# Varying a minibinder against ATP phosphoribosyltransferase

A helical leucine on ATP phosphoribosyltransferase, surrounded by side chains from the first and third helices of an 80-residue minibinder, is the landmark of this site. All structures and binding outcomes here are computed predictions, not measurements.

Target sequence: MVFDARDGADKLVIALPKGRILKEAMPLIEAAGLSPEPSFDDPDSRQLRFSTSDPRVDIIRVRSFDVATFVAFGAAHIGVAGNDVILEFNYPELYAPLDLGIGACRLSVAEAERFSAEDDPGRWSHIRVATKYPEITRRHFAARGVQAECIKLNGAMELAPALGLCRRIVDLVSSGATLKANGLVEVERILDVTSRLVVNRTAMKVRSREMTAWIERFREACDAVAA

Starting binder: SNLGPGYYAEFKKKFEKKLYLFVKYLAELEGLSDKEAKELFDKLFRMLFDPGFDDEENSVDIAFLADQEALLEYIDKNDN

Predicted starting complex, target first:
């Protein structure tokens, strides 16, 4: 049993990400019959864990990059995470049975329009890339025979080329407005990103009937919202 | 892994120095006080390197399309 004793034997814990994805996820949460307690909307709350209209279900709200960790290590049974996060961390303890169809964007290579001399000593077997996704980036370039020196940044990746530190970033792209504003051109799409329902593998084994029922409930919510 | 601890630390120092020059450039251009310049530097540095920084403030409002060449020339001239 990997679940925290604080969760109670019968409680389902759902990890939701902060920010834009939360806004897109909430219609699905509501369609699944869940309304969080009012403190969920309080930005000053220090609560990690919130009750819902279903006494069997609690929600934890965390940073987007942390959802997969919380589910993988048993702090939550279910979570909403982008396939970018899932693939970056590649936890064997995760099961991703359902594409929620929300948070659509793409993970792409972008380059400064001005050529950077620091990244071109005359050989393309080794490049420098600023990114929040070093593991995806390294695998992507390695498959193409290129050794990527990844510099992990937590945000504002566009500043690295703007300040002349490297020519390339790997980052999420939606409209491309941020890239254009910073003199960057999207040159290669690595993957299409949507948020997935992720489930703890041990929870699937120990509470399988309940987990399967909740996966189906979220699938029906997706269908209802799409209609 | 291609990244050792020394590579990251050295790159971070280089980034920090260029970020300082960037903020200095903007302070000269826009007439920022020393306090305003420090606050801007601290915010940008946290956006880049602080895992706890709020993702909703993760965009930079400063556009460089027209003067990126001038900025890079300033940085190069002042980055000994």
């Amino acid at each position: 049993m990997v679940f925290d004793a604080r969760d109670g034997a019968d409680k389902l814990v759902i990890a939701l990400p902060k920010g834009r994805i939360l806004k897109e996820a909430m219609p699905l949460i509501e369609a699944a019959g869940l309304s969080p307690e009012p403190s969920f909307d309080d930005p000053d709350s220090r609560q990690l864990r919130f009750s819902t209209s279903d006494p069997r279900v609690d929600i934890i709200r965390v940073r987007s990059f942390d959802v997969a960790t919380f589910v993988a290590f048993g702090a939550a049974h279910i979570g909403v995470a982008g396939n970018d996060v899932i693939l970056e961390f590649n936890y064997p303890e995760l099961y991703a049975p359902l594409d929620l169809g929300i948070g659509a964007c793409r993970l792409s290579v972008a380059e400064a329009e001005r050529f950077s001399a620091e990244d071109d000593p005359g050989r393309w077997s080794h490049i420098r890339v600023a990114t929040k996704y070093p593991e995806i980036t390294r695998r992507h370039f390695a498959a193409r025979g290129v050794q990527a020196e990844c510099i992990k940044l937590n945000g504002a990746m566009e500043l690295a080329p703007a300040l002349g530190l490297c020519r390339r970033i790997v980052d999420l792209v939606s409209s491309g407005a941020t890239l254009k504003a910073n003199g960057l051109v999207e040159v290669e799409r690595i993957l299409d990103v949507t948020s997935r329902l992720v489930v703890n593998r041990t929870a699937m084994k120990v509470r399988s009937r309940e987990m399967t029922a909740w996966i189906e409930r979220f699938r029906e919510a997706c269908d209802a919202v799409a209609a | 892994s291609n990244l050792g601890p020394g590579y990251y630390a050295e790159f971070k120092k280089k980034f920090e120095k260029k970020l300082y020059l960037f903020v200095k450039y903007l302070a000269e251009l826009e007439g920022l006080s020393d306090k305003e310049a420090k606050e801007l530097f601290d915010k940008l540095f946290r956006m880049l390197f602080d895992p706890g920084f709020d993702d909703e403030e993760n965009s930079v409002d400063i556009a460089f399309l027209a003067d990126q060449e001038a900025l890079l020339e300033y940085i190069d001239k002042n980055d000994n």

That leucine is the target's Leu163, which forms a hydrophobic patch with Ile151, Leu153, Leu159 and Leu165. Nearby, the binder's second helix makes backbone hydrogen bonds to Asn154 and Gly155 in a target loop. Each candidate is built on and compared with the working design, meaning the best binder so far.

## Candidate 1: K18R

I'd call K18R a predicted winner for binding. In the binder's first helix, Lys18 rests against target Leu163 and Leu165. Arginine keeps that packing and adds a hydrogen bond to the Leu163 backbone, a plausible source of the gain, although backbone bonds also change along the binder's long loop. K18R enters the working design.

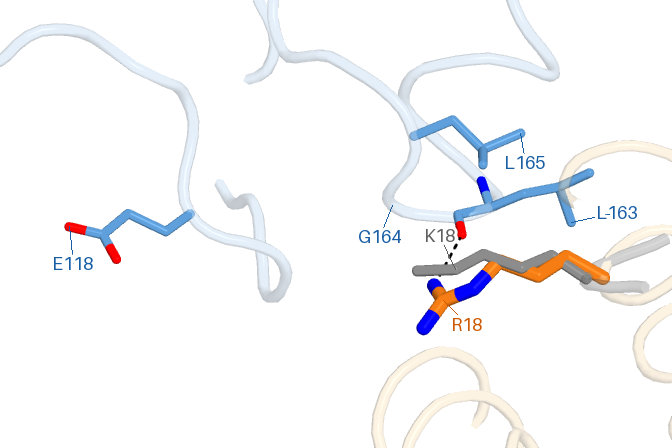
K18R beside target Glu118, Leu163, Gly164 and Leu165, with the old side chain gray, the new one orange and target residues blue. Throughout, dashed lines are the polar contacts of just the one model drawn; the discussion ignores those that don't recur across predictions.

## Candidate 2: S1D

What S1D does to predicted binding is essentially nothing. The binder's terminal serine only grazes target Arg138 and Ala148, and aspartate finds no lasting partner, so there seems little to gain or lose. Ser1 stays.

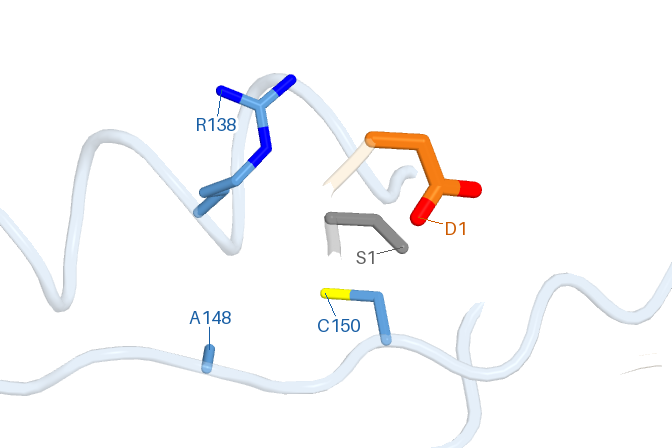
S1D with target Arg138, Ala148 and Cys150.

## Candidate 3: M47S, N58F, V60D and E69M

With M47S, N58F, V60D and E69M, computed affinity comes out far behind the working design. In the binder's loop, position 58 loses its backbone bond to target Ala156, and position 60 loses those to Glu158 and Asn182. In the helices, Ser47 keeps the bond to target Gly155 but gives up packing on Ala156, while position 69 still meets target Arg114. A loosened loop may explain the drop, though no mutation is isolated. All are discarded.

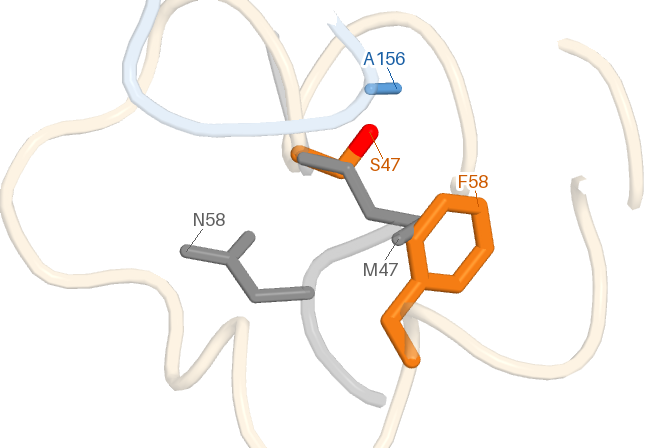
N58F and M47S near target Ala156, with the old binder laid onto the new pose.

## Candidate 4: R18F

Swapping in R18F is expected to weaken binding. Phenylalanine still lies against target Leu163 and Leu165, but its ring cannot donate arginine's hydrogen bond, and binder Leu19 also loses touch with Leu163. This suggests that position 18 benefits from a polar tip on a long nonpolar stem. Arg18 stays.

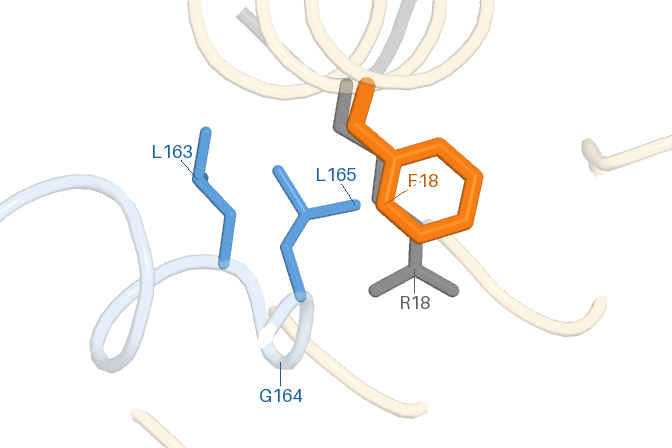
R18F with target Leu163, Gly164 and Leu165.

## Candidate 5: L48A

For L48A, the prediction is that binding improves. Leu48, in the binder's second helix, contacts target Leu153, Ala156 and Leu159, whereas alanine retains only the backbone bond to Asn154. Binder Leu44 now reaches target Leu159 and binder Leu72 meets Arg114, while binder Phe15 loses some packing. The contacts do not clearly explain why this trade helps. L48A is carried forward.

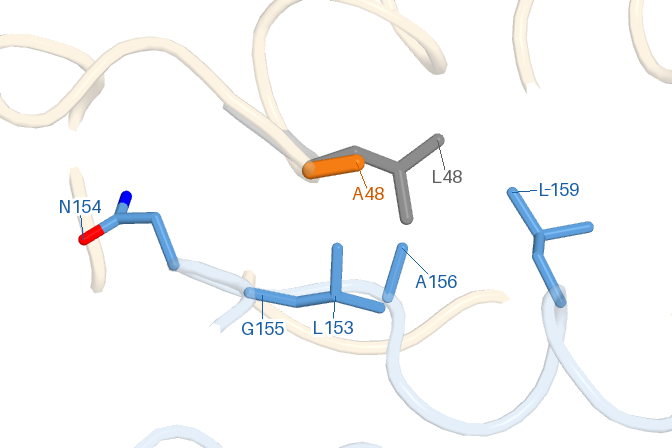
L48A with target Leu153, Asn154, Gly155, Ala156 and Leu159.

## Candidate 6: F22L

I'd call F22L neutral for predicted binding. Phe22, in the binder's first helix, touches target Leu159 and Leu163, and the smaller leucine reaches only Leu163. A nonpolar contact there appears to suffice without an aromatic ring. The working design keeps Phe22.

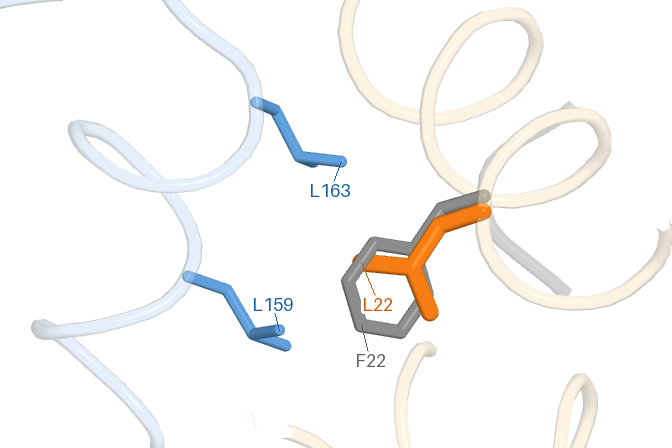
F22L with target Leu159 and Leu163.

## Candidate 7: L71V

L71V does essentially nothing to modelled binding. Leu71, in the binder's third helix, merely brushes target Ala162, and valine makes no persistent contact. Binder Asp55 also loses its bond to target Ser64, and binder Ile75 leaves Leu163, at no evident cost. The mutation is set aside.

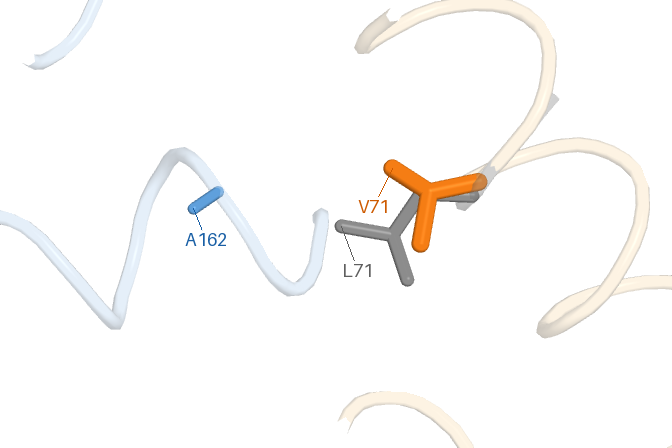
L71V with target Ala162.

## Candidate 8: Y7F, D61A, A63L and Q68M

The predicted affinity with Y7F, D61A, A63L and Q68M falls far behind the working design. Without its hydroxyl, binder residue 7 loses hydrogen bonds to target Arg128 and Glu149, along with packing on Ile151. The other mutated positions make glancing contact at most, before or after. The whole binder shifts, and its loop loses contacts with target Gly19, Ser64 and Ala156. Blame cannot be assigned to one mutation, and none is kept.

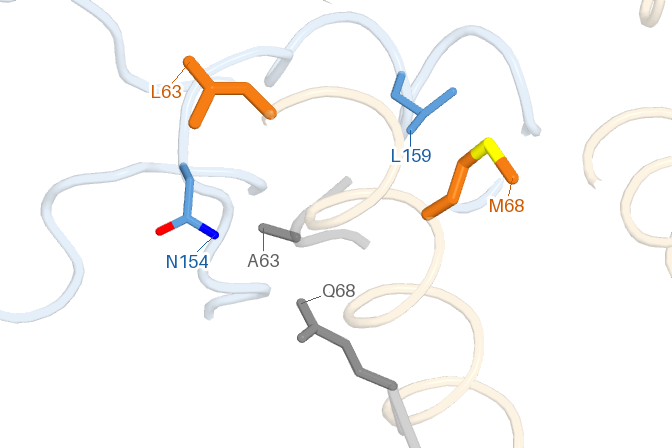
Q68M and A63L near target Asn154 and Leu159, with the old binder laid onto the new pose.

## Candidate 9: N2Y, I62L, L71I and L72I

Swapping in N2Y, I62L, L71I and L72I is predicted to leave an equally good binder. Tyr2 replaces a hydrogen bond to target Arg138 with packing. In the binder's loop, Leu62 still touches target Asn182 but loses the backbone bond to it and the contact with Leu159. Binder Ile71 makes no stable contact, and Ile72 loosens against target Arg114 and Leu163. These effects may be small or may cancel, and the working design is unchanged.

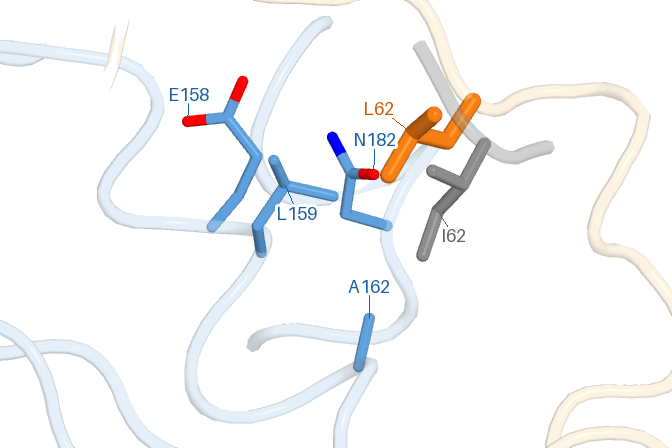
I62L with target Glu158, Leu159, Ala162 and Asn182.

## Candidate 10: Y7E, D55T, I62M and A63S

When Y7E, D55T, I62M and A63S come together, computed binding improves. Binder Met62 adds packing on target Glu158 and keeps Leu159, while position 63 remains peripheral. Other changes look costly: Glu7 gives up tyrosine's hydrogen bonds and sits near the like charge of target Glu149, and Thr55 loses a salt bridge to target Lys132 and a bond to Ser64.

Compensation may come from binder Tyr8, now against target Ile151, and from new backbone bonds joining binder Met47 and Phe53 to target Asn154. All four mutations are carried forward, with none individually credited.

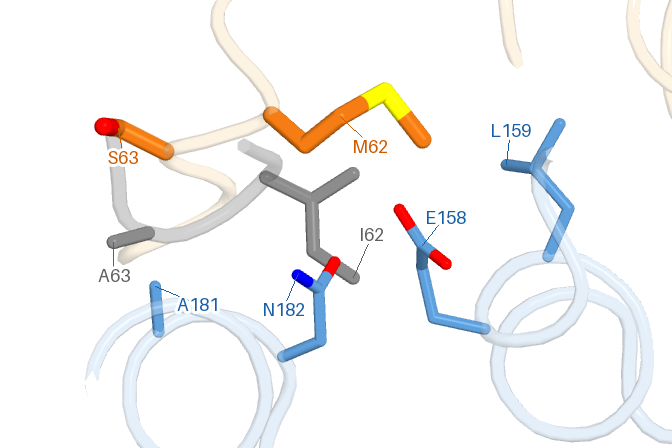
I62M and A63S near target Glu158, Leu159, Ala181 and Asn182, with the old binder laid onto the new pose.

## Candidate 11: L71I

I'd call L71I on its own a winner for modelled binding. Either side chain only skims target Ala162, so the benefit is probably indirect. Binder Leu65 gains packing on target Glu158 and Leu159, while binder Met62 moves from Leu159 to Ala156. This mutation was also in the neutral candidate 9, a reminder that a group's result need not hold for each member or background. Ile71 joins the working design.

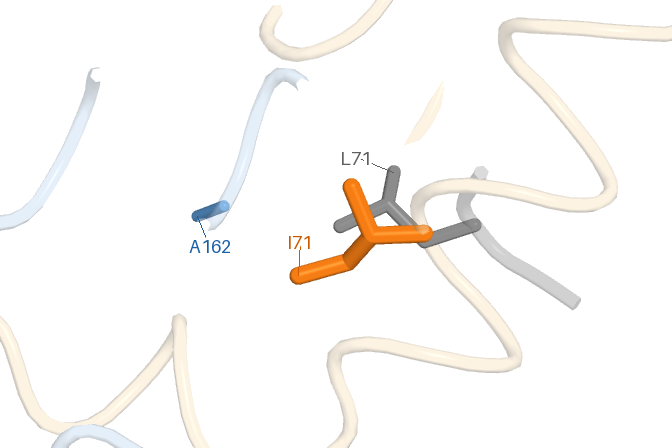
L71I with target Ala162.

## Candidate 12: A48L

A48L makes essentially no difference to predicted binding. The restored leucine contacts target Ala156 and Leu159, the backbone bond to Asn154 persists, and binder Phe15 regains target Leu153 and Ala160. Alanine's earlier advantage therefore seems to depend on the surrounding sequence, and leucine is not simply too large. Ala48 stays.

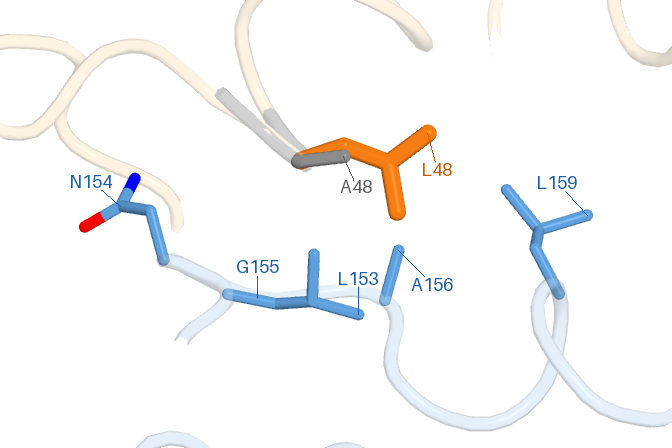
A48L with target Leu153, Asn154, Gly155, Ala156 and Leu159.

## Candidate 13: Q68H

The computed affinity of Q68H comes out even with the working design. Gln68, in the binder's third helix, hydrogen-bonds to target Arg114 and the Asn182 backbone. Histidine preserves these bonds and adds packing on target Ala112 and Pro161. The shared polar contacts may matter more than the extra surface. Gln68 is retained.

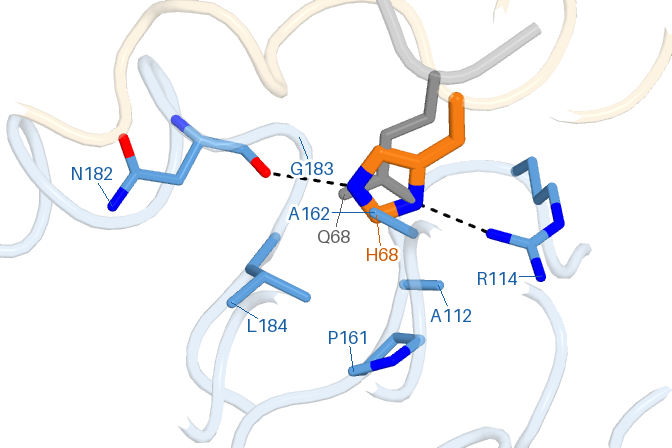
Q68H with target Ala112, Arg114, Pro161, Ala162, Asn182, Gly183 and Leu184.

## Candidate 14: F53Y

Swapping in F53Y is expected to leave binding just as good. This binder loop residue bonds to target Arg63 and Asn154 through its backbone in both versions, which probably makes the added hydroxyl unimportant. Phe53 stays.

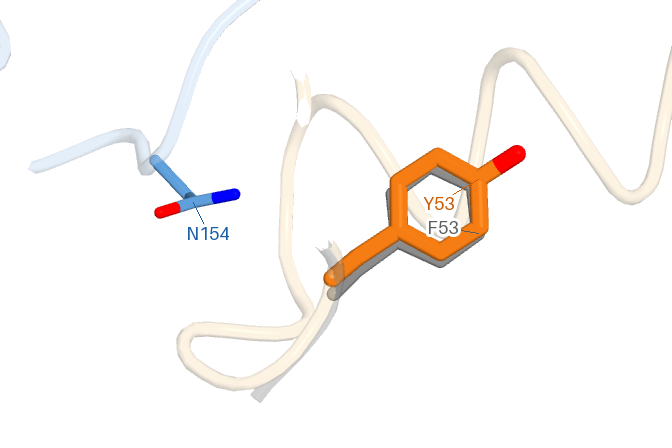
F53Y with target Asn154.

## Candidate 15: S1G

For S1G, the prediction is that binding holds. Serine lightly touches target Arg138 and Cys150. With glycine, binder residues 1 and 3 both make backbone bonds to Cys150, but bonds at a presumably mobile chain end may be worth little. The mutation is not adopted.

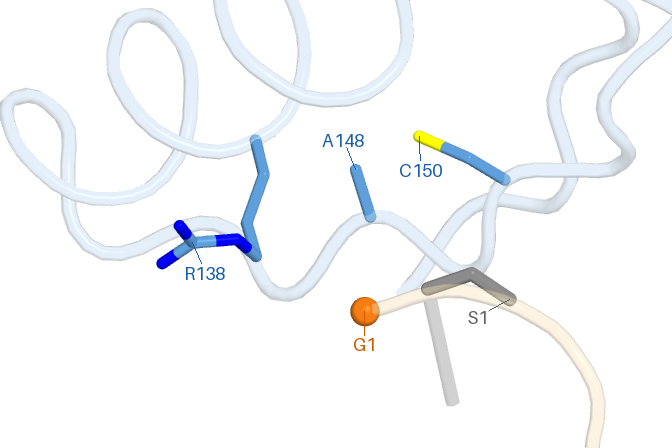
S1G with target Arg138, Ala148 and Cys150.

## Candidate 16: D54H

I'd call D54H a loser for predicted binding. Asp54, in the binder's loop, forms a salt bridge with the target's Lys18 and lies against its Arg63. Histidine, usually uncharged, loses the bridge and scarcely reaches Arg63. Some neighboring backbone bonds to target Asn154 and Arg63 go too, suggesting that the aspartate helps position the loop. Asp54 stays.

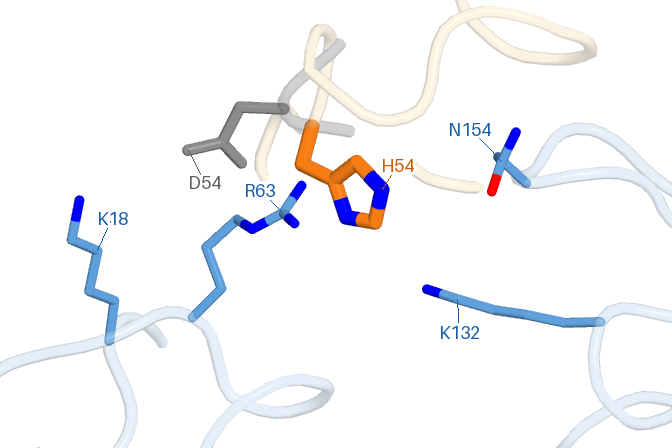
D54H with target Lys18, Arg63, Lys132 and Asn154.

## Candidate 17: D54P

What D54P does to modelled binding is reduce it. Proline loses the contacts with target Lys18 and Arg63, and binder Phe53 and Glu56 lose their hydrogen bonds to the target. Its rigid ring may contribute, but the missing negative charge is the simpler explanation, since it also fits histidine. Asp54 is kept.

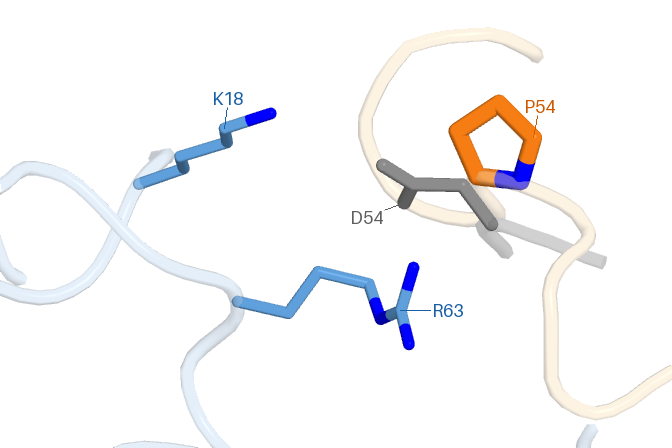
D54P with target Lys18 and Arg63.

## Candidate 18: F15L

The predicted affinity of F15L comes out level with the working design. In the binder's first helix, leucine keeps phenylalanine's contacts with target Leu163 and Leu165 but loses Leu159. Binder Leu19 picks up that contact, perhaps compensating. Phe15 remains.

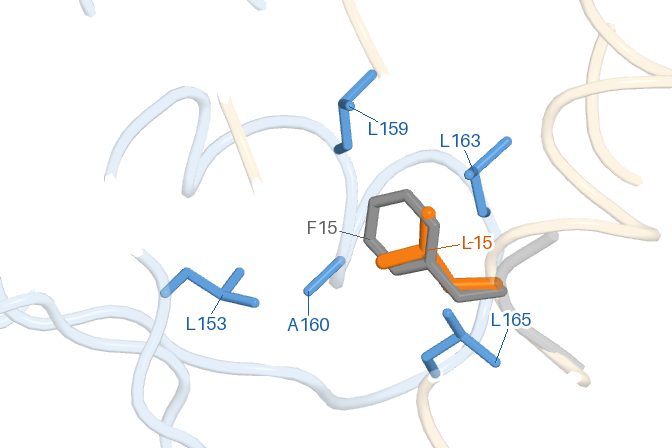
F15L with target Leu153, Leu159, Ala160, Leu163 and Leu165.

## The final design

The best design overall is candidate 11, carrying Y7E, K18R, L48A, D55T, I62M, A63S and L71I. It is predicted to bind far better than the start, and its interface is modelled with confidence.

Final binder: SNLGPGEYAEFKKKFEKRLYLFVKYLAELEGLSDKEAKELFDKLFRMAFDPGFDTEENSVDMSFLADQEAILEYIDKNDN

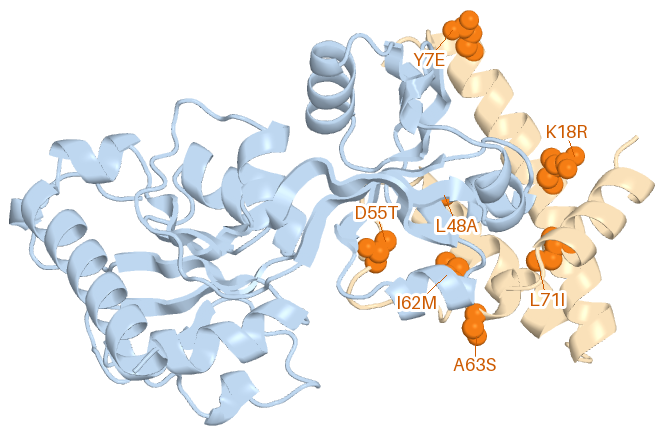
The whole final complex, with the target pale blue, the binder pale orange and side chains that differ from the start as orange spheres.

## What this target wants from a binder

The predictions favor nonpolar cover over target Leu159, Leu163 and Leu165, supplied by binder positions 11, 15, 19, 22, 44, 65, 72 and 75. Leucine serves as well as phenylalanine at either 15 or 22. At binder position 18 they favor arginine, which both packs and bonds to the target backbone, over lysine or phenylalanine.

Around that patch, they favor aspartate at binder position 54, facing target Lys18 and Arg63, and accept glutamine or histidine at 68 beside target Arg114. Binder residues 47, 48, 50 and 53 hold target Asn154 through their backbones, and side chains can vary at 48 and 53. Isoleucine is preferred at binder position 71 in the final setting, while Glu7, Thr55, Met62 and Ser63 are supported only as a set.

The changes to avoid are removing the charge at 54, losing the hydrogen-bond donor at 18, and making combinations that strip the binder's loop of its backbone bonds or shift the pose. Added contacts alone do not reliably improve predicted binding.